# Side-chain swaps in a nanobody against a FeoA-like protein

The target is a ferrous iron transporter FeoA-like domain-containing protein from Planctomycetota.

Target sequence: MMDRTLQSSFSTTGKSQMEKTNTKTLDKIQAGTAVRIAAIEAGRGLKNRLAAMGLLADVDIRVVRNDGAGQIIISVKSSKIILGRGMSHKVFVVEI

Starting nanobody, numbered sequentially along the chain: QVQLVESGGGLVQAGGSLRLSCAASGYPFVIGEMGWFRQAPGKEREGVAAMHMILGRPLYADSVKGRFTISRDKGKNTVYLQMDSLKPEDTATYYCAALFVDRDLDDSQQWGQGTQVTVSS

Here is the predicted structure of the unmutated complex.
């Protein structure tokens, strides 16, 4: 089976290793974690509304509260935003 | 389907420089990583350099550290490999590779066709 990343190719030739992407949806991110938005899977209207709140690709955010069942609270440029669980499934991120 | 197109290979003298580029075509959802591998005749393919396309974090094989620099143009889904202080042992076919992540968080890997780099002494 092919490796999911380029990482294993480097490990057999020396000390260098490629970093795994570890892309996740926002609902999986533990409170206190900083992440970068990789993509948002939403229609144009919703994307525009999220962008107006500062949520778009390449933006860094921090998860303030995520208890796994309810709404998620995030921090964007010192402002806190409450996202419903359904929307948190549509925001794709990478931990920093 | 997303394809990778390499360019920039050629023949250079030892001590010279060359710049490779690799562009991802199509419309991938997320490009997680892009990088370069090389293979000389009779040898196994080895990793050269990689770029985390979201975080902008480079990684290098020990044999090229300090001589090669990977960079990206995220707006064009492109990575570059600047190869300086080239040695005859850098002679190989250089392949671009990329890791794509889909909406179900499944990864897939793609390879370019390869570009020849020949370093003469």
């Amino acid at each position: 089976m092919m490796d999911r990343t380029l990482q294993s190719s480097f490990s057999t030739t020396g000390k260098s290793q490629m970093e795994k992407t570890n892309t996740k949806t926002l609902d999986k991110i533990q409170a206190g974690t900083a992440v970068r938005i990789a993509a948002i899977e939403a229609g144009r209207g919703l994307k525009n509304r999220l962008a107006a709140m500062g949520l778009l690709a390449d933006v860094d955010i921090r998860v303030v509260r995520n208890d796994g069942a309810g709404q998620i609270i995030i921090s964007v440029k010192s402002s806190k935003i409450i996202l419903g669980r359904g929307m948190s499934h549509k925001v794709f991120v990478v931990e920093i | 389907q997303v394809q990778l197109v390499e360019s920039g290979g050629g023949l250079v003298q030892a001590g010279g420089s060359l710049r490779l580029s690799c562009a991802a075509s199509g419309y991938p959802f997320v490009i997680g990583e892009m990088g370069w591998f090389r293979q000389a005749p009779g040898k196994e393919r080895e990793g050269v350099a990689a770029m985390h396309m979201i975080l902008g974090r480079p990684l290098y094989a020990d044999s090229v550290k300090g001589r090669f620099t990977i960079s990206r143009d995220k707006g064009k889904n492109t990575v570059y490999l600047q190869m300086d202080s080239l040695k005859p042992e850098d002679t190989a076919t250089y392949y671009c590779a990329a890791l794509f992540v889909d909406r179900d968080l499944d990864d897939s890997q793609q390879w370019g066709q390869g570009t020849q780099v020949t370093v003469s002494s």

All structures and binding effects here come from computation, not measurement.

## Valine 30 to isoleucine

Problem: Does this swap weaken or strengthen association with the target?

Solution: The prediction is that it strengthens it. In CDR1, Val30 rests against the target's Ala38. Isoleucine, one carbon larger, also reaches Ala39 and Phe92, probably covering this hydrophobic strand surface better. The mutant becomes the parent, the design that subsequent swaps build on.

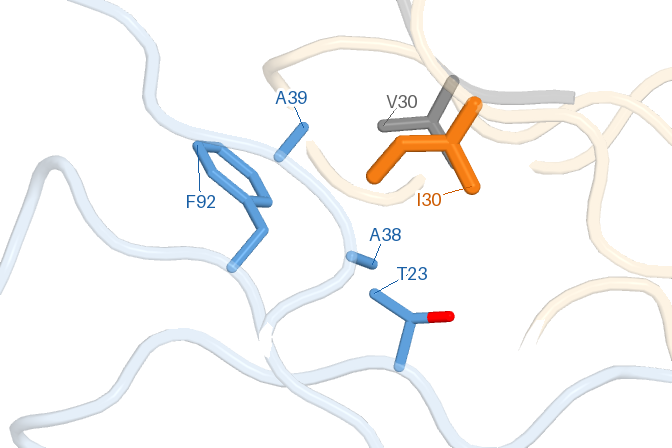
Valine 30 (gray) to isoleucine (orange), with the target's Ala38, Ala39 and Phe92 in blue. The close-ups each come from a single predicted structure, whose polar contacts are dashed; a bond that most other predictions lack is treated as absent in the text.

## Aspartate 107 to glutamine, glutamine 109 to leucine

Problem: Which binds more tightly, this mutant or the parent?

Solution: Neither; their predicted binding looks equivalent, so the parent stays. In CDR3, Gln107 meets the target's Lys20 as aspartate does, and position 109 only grazes Met18 either way.

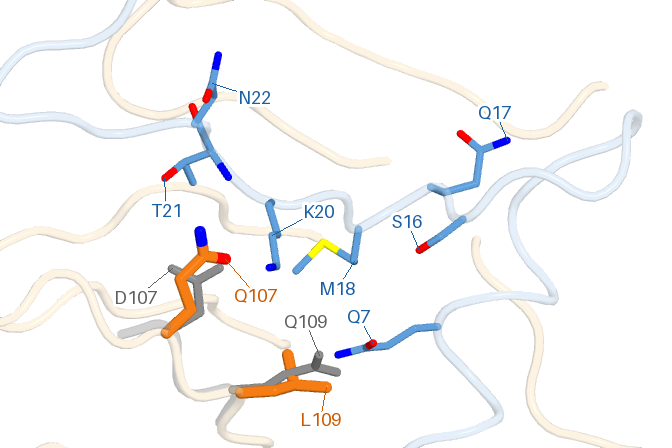
Aspartate 107 to glutamine and glutamine 109 to leucine, with target Met18 and Lys20.

## Leucine 105 to glycine

Problem: Does this swap tend to improve or spoil binding?

Solution: It tends to spoil predicted binding. CDR3's Leu105 lies against the target's Thr23, Lys24 and Phe92. Glycine has no side chain to cover them, and a new hydrogen bond from binder Asp107 to target Thr21 apparently cannot compensate.

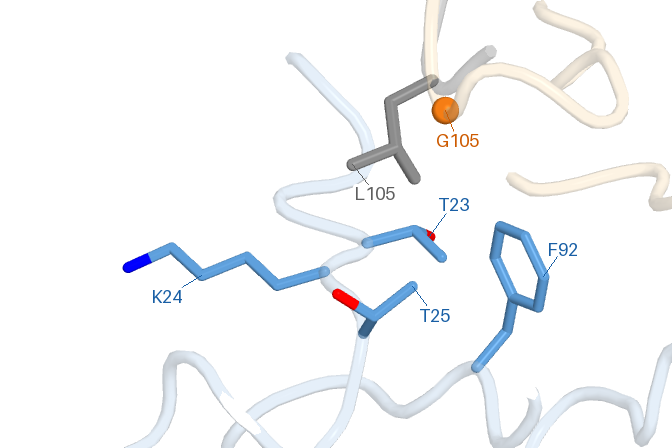
Leucine 105 to glycine, with target Thr23, Lys24 and Phe92.

## Glycine 35 to alanine, leucine 105 to phenylalanine

Problem: How does this pair change affinity?

Solution: It probably lowers it, by the prediction. Ala35 in CDR1 gains contact with the target's Met18. Phe105 keeps the target's Phe92 but trades Thr23 and Lys24 for Glu41, on which binder Arg103 stops packing. The ring may fit poorly, though neither swap is isolated.

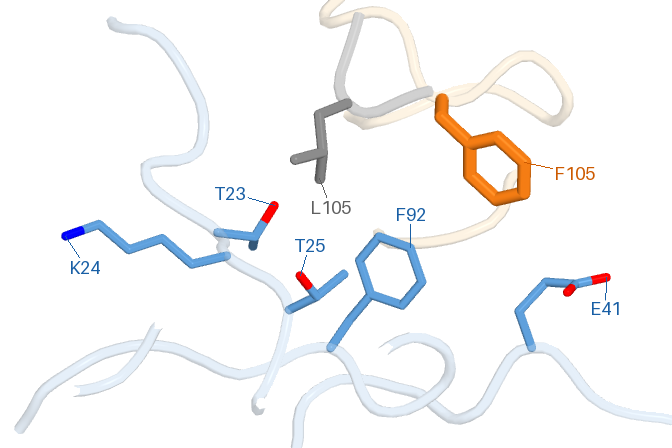
Leucine 105 to phenylalanine, with target Thr23, Lys24, Glu41 and Phe92.

## Phenylalanine 29 to isoleucine

Problem: Does this swap weaken or strengthen the association?

Solution: It greatly weakens the modelled association. The CDR1 ring spans the target's Ala39, Glu41 and Phe92, whereas isoleucine holds no lasting contact. Binder Leu55, Arg103 and Leu105 also lose contacts, suggesting that the ring helps seat the other loops.

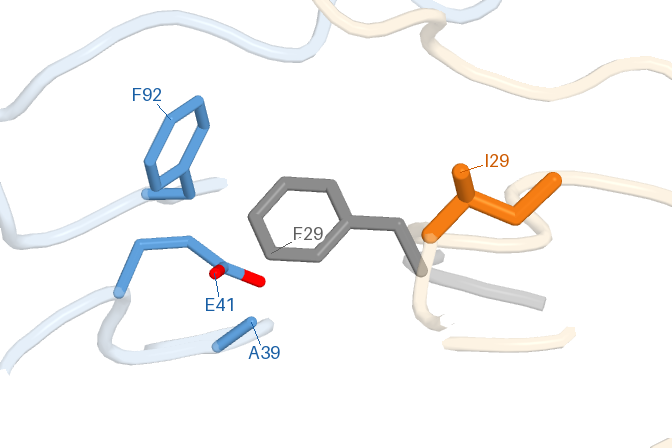
Phenylalanine 29 to isoleucine, with target Ala39, Glu41 and Phe92.

## Methionine 34 to tyrosine, isoleucine 54 to glutamate

Problem: Which binds more tightly, this mutant or the parent?

Solution: The parent, by a wide predicted margin; the mutant has no reliable placement. Met34 in CDR1 only brushes the target's Met18, while Ile54 in CDR2 covers Arg36, Ala38 and Val94. Burying a charge there could be costly, but the bulky tyrosine may also be responsible.

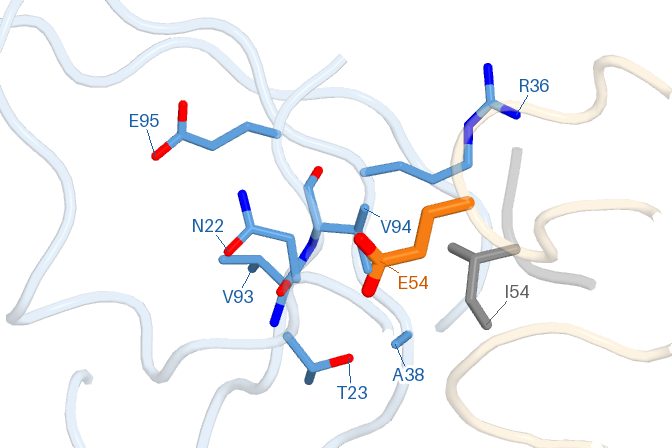
Isoleucine 54 to glutamate, overlaid on the parent's pose, with target Arg36, Ala38 and Val94.

## Glutamate 33 to phenylalanine, arginine 103 to phenylalanine

Problem: Do these swaps tend to improve or spoil binding?

Solution: They badly spoil predicted binding, leaving no trustworthy pose. In the parent, CDR1's Glu33 touches the target's Met18, and CDR3's Arg103 forms a salt bridge with Glu41. Phenylalanine cannot make that bridge, a plausible but unisolated cause.

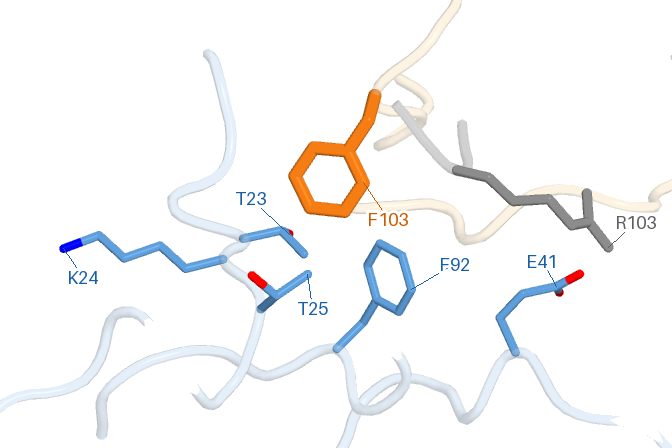
Arginine 103 to phenylalanine, overlaid on the parent's pose, with target Glu41 and Phe92.

## Methionine 34 to tryptophan

Problem: How does this swap change affinity?

Solution: It probably lowers it sharply, and no convincing complex is predicted. Met34's faint contact with the target's Met18 does not explain this. A large ring may disturb the nanobody's own packing, which could also apply to the earlier tyrosine.

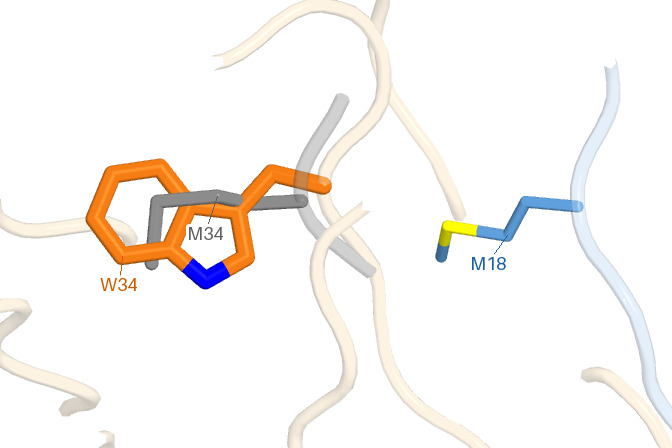
Methionine 34 to tryptophan, with target Met18.

## Isoleucine 54 to leucine

Problem: Does this swap weaken or strengthen the association?

Solution: It weakens it greatly in the prediction. Leucine keeps the backbone hydrogen bond to the target's Arg36 but no longer packs against that residue. The pose moves, and binder Leu105 leaves target Thr23 and Lys24. These side chains are isomers, so branching seems to matter.

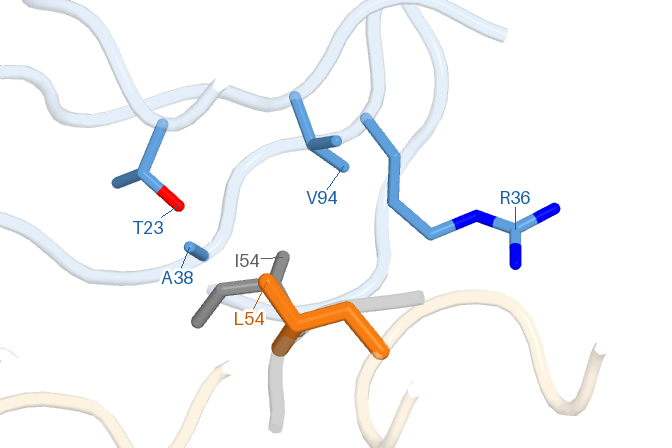
Isoleucine 54 to leucine, with target Arg36, Ala38 and Val94.

## Phenylalanine 29 to methionine, arginine 57 to tryptophan, glutamine 109 to asparagine

Problem: Which binds more tightly, this mutant or the parent?

Solution: The parent is predicted to, by far, and the mutant finds no dependable pose. CDR2's Arg57 and CDR3's Gln109 scarcely meet the target, so losing the Phe29 ring is the likeliest of three possible causes.

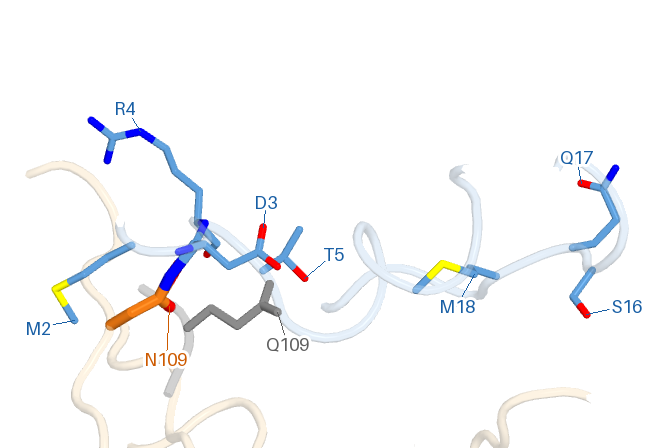
Glutamine 109 to asparagine, with target Gln17 and Met18.

## Alanine 50 to tyrosine

Problem: Does this swap tend to improve or spoil binding?

Solution: It severely spoils predicted binding. Ala50 in CDR2 sits against the target's helical Phe10. Tyrosine adds Leu6 and Met18, but the pose shifts and binder Leu105 loses target Lys24. Despite its extra contacts, the ring probably takes up too much room.

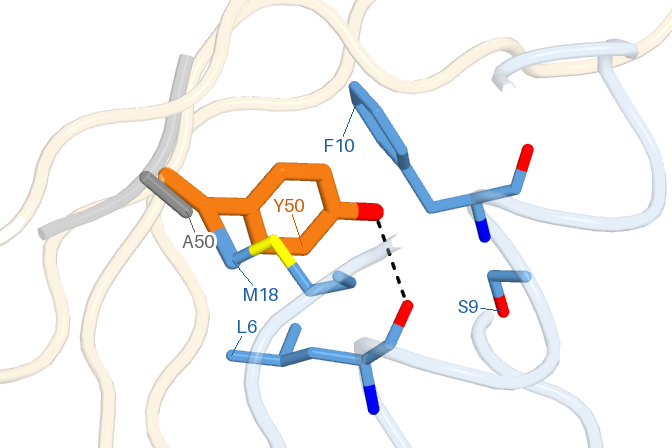
Alanine 50 to tyrosine, with target Leu6, Phe10 and Met18.

## Phenylalanine 29 to tyrosine

Problem: How does this swap change affinity?

Solution: It probably lowers it a great deal, by the computation. Tyrosine hydrogen-bonds to the target's Glu41 and keeps Phe92, but loses Ala39. Accommodating the hydroxyl may displace the ring, although the contacts hardly explain so large a drop.

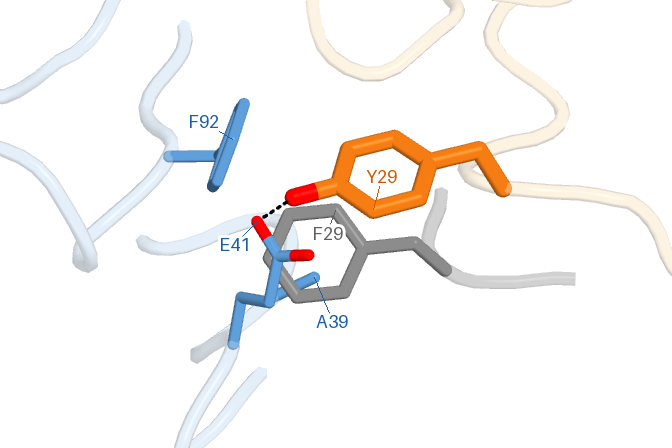
Phenylalanine 29 to tyrosine, with target Ala39, Glu41 and Phe92.

## Isoleucine 30 to leucine, leucine 59 to valine, aspartate 107 to asparagine

Problem: Do these swaps weaken or strengthen the association?

Solution: They are expected to weaken it. Leu30 keeps only the target's Ala38, the shorter Val59 in CDR2 loses Phe10, and Asn107 leaves Lys20. Each gives up packing, so any could contribute.

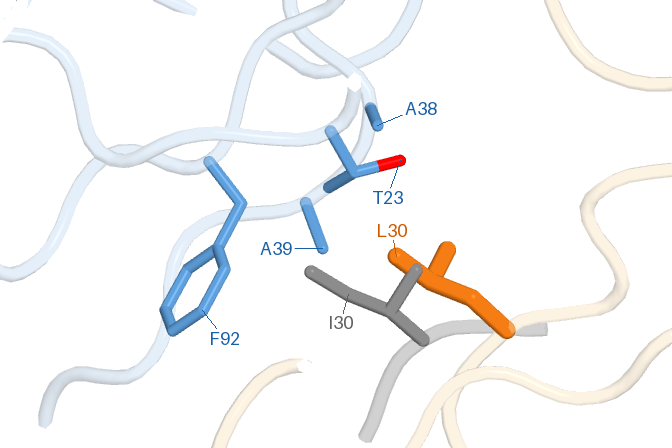
Isoleucine 30 to leucine, with target Ala38, Ala39 and Phe92.

## Leucine 55 to aspartate

Problem: Which binds more tightly, this mutant or the parent?

Solution: The parent is far ahead in predicted binding, with no credible pose for the mutant. CDR2's Leu55 nestles against the target's Arg36, Val94 and Ile96. Even beside an arginine, a short, charged side chain probably suits this greasy patch poorly.

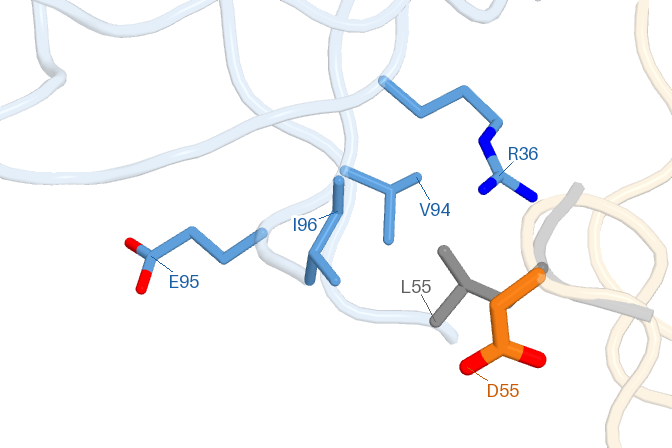
Leucine 55 to aspartate, overlaid on the parent's pose, with target Arg36, Val94 and Ile96.

## Glutamate 33 to tyrosine, aspartate 107 to glutamine

Problem: Do these swaps tend to improve or spoil binding?

Solution: They tend to improve predicted binding, and this mutant becomes the parent. Tyr33 keeps the target's Met18 and adds a hydrogen bond to Thr21, whose backbone now also bonds to binder His52. Gln107 leaves the target's Lys20 and merely skims Asn22. Tyrosine, offering both a ring and a hydroxyl, looks the likelier contributor, but is not tested alone.

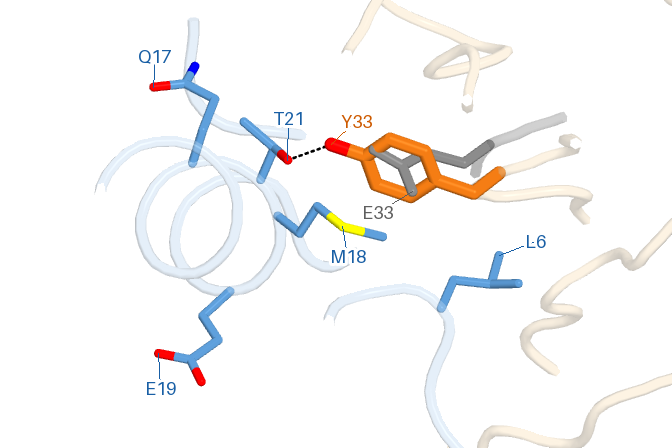
Glutamate 33 to tyrosine, with target Met18 and Thr21.

## Arginine 57 to lysine, glutamine 109 to leucine

Problem: How does this pair change affinity?

Solution: It probably leaves predicted affinity unchanged, so the parent stays. Lys57 drops arginine's faint contacts, and Leu109 gives up a hydrogen bond to the backbone of target Arg4 as the pose shifts. Those interactions appear dispensable.

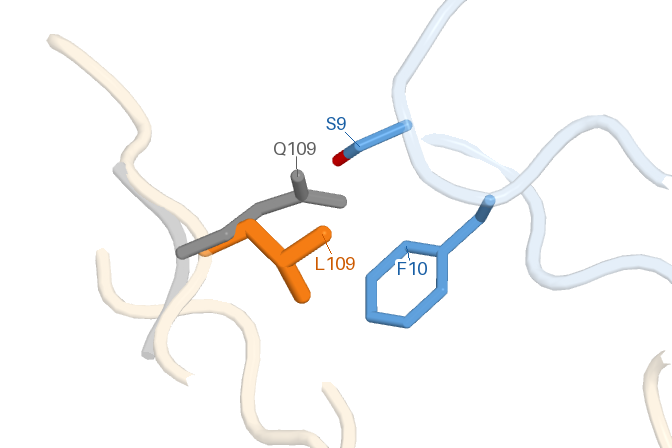
Glutamine 109 to leucine, with the parent overlaid on the new pose beside target Ser9 and Phe10.

## Arginine 103 to tyrosine, glutamine 107 to asparagine, glutamine 109 to aspartate

Problem: Do these swaps weaken or strengthen the association?

Solution: They weaken the modelled association drastically, and no reliable pose emerges. As with phenylalanine, a ring at 103 removes the salt bridge to the target's Glu41. That shared loss is suggestive, though both mutants carry other swaps.

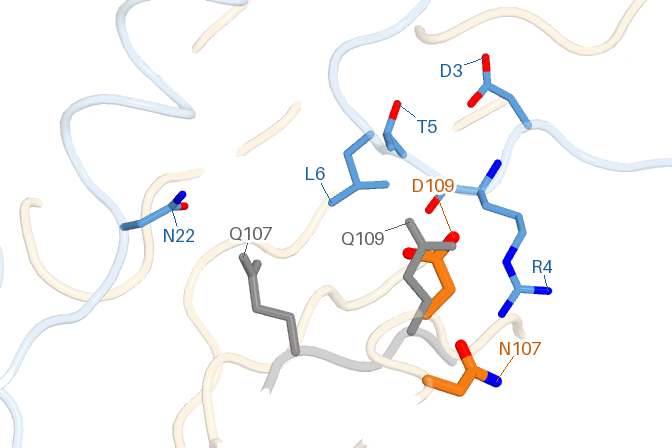
Glutamine 107 to asparagine and glutamine 109 to aspartate, overlaid on the parent's pose, with target Arg4 and Asn22.

## Aspartate 102 to threonine, aspartate 106 to lysine, glutamine 109 to leucine

Problem: Which binds more tightly, this mutant or the parent?

Solution: The mutant does, in the prediction, and its swaps are kept. In CDR3, position 102 still only brushes the target's Phe92, and 106 still has no lasting contact. The pose shifts: Leu109 trades the Arg4 hydrogen bond for packing on target Lys15, and framework Phe37 settles against target Gly14, Lys15 and Met18. Leu109 brings no gain in two earlier combinations, so removing the negative charges may matter, but no swap is isolated.

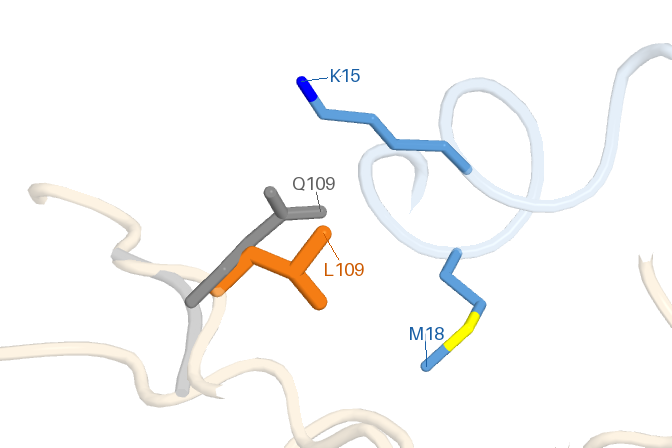
Glutamine 109 to leucine, with the parent overlaid on the new pose beside target Lys15 and Met18.

## What this target wants

The best design carries Ile30, Tyr33, Thr102, Lys106, Gln107 and Leu109. It is predicted to bind far better than the starting nanobody, with a confidently modelled interface.

Final sequence: QVQLVESGGGLVQAGGSLRLSCAASGYPFIIGYMGWFRQAPGKEREGVAAMHMILGRPLYADSVKGRFTISRDKGKNTVYLQMDSLKPEDTATYYCAALFVTRDLKQSLQWGQGTQVTVSS

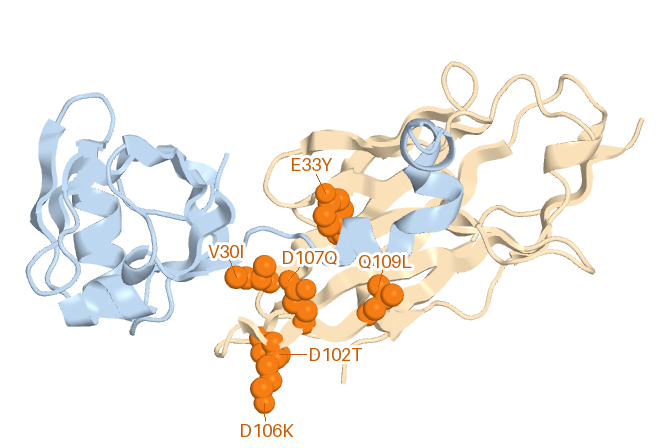
The final complex, with the target pale blue, the binder pale orange and changed side chains as orange spheres.

The predictions favor closely fitted hydrophobic side chains on the target's strands. The binder's Phe29 and Ile30 cover Ala39 and Phe92, its Ile54 and Leu55 cover Arg36 and Val94, and its Leu105 covers Thr23, Lys24 and Phe92.

Against the target's helix, they favor a small residue at binder position 50, with Phe37 and Leu59 packing nearby. With less direct evidence, they favor Tyr33 beside the target's Met18 and Thr21, and Arg103 paired with its Glu41.

They argue against large rings at binder positions 34 and 50, negative charge at 55 and possibly 54, and removing the side chain at 105. Even close substitutes, such as tyrosine at 29 or leucine at 54, are best avoided.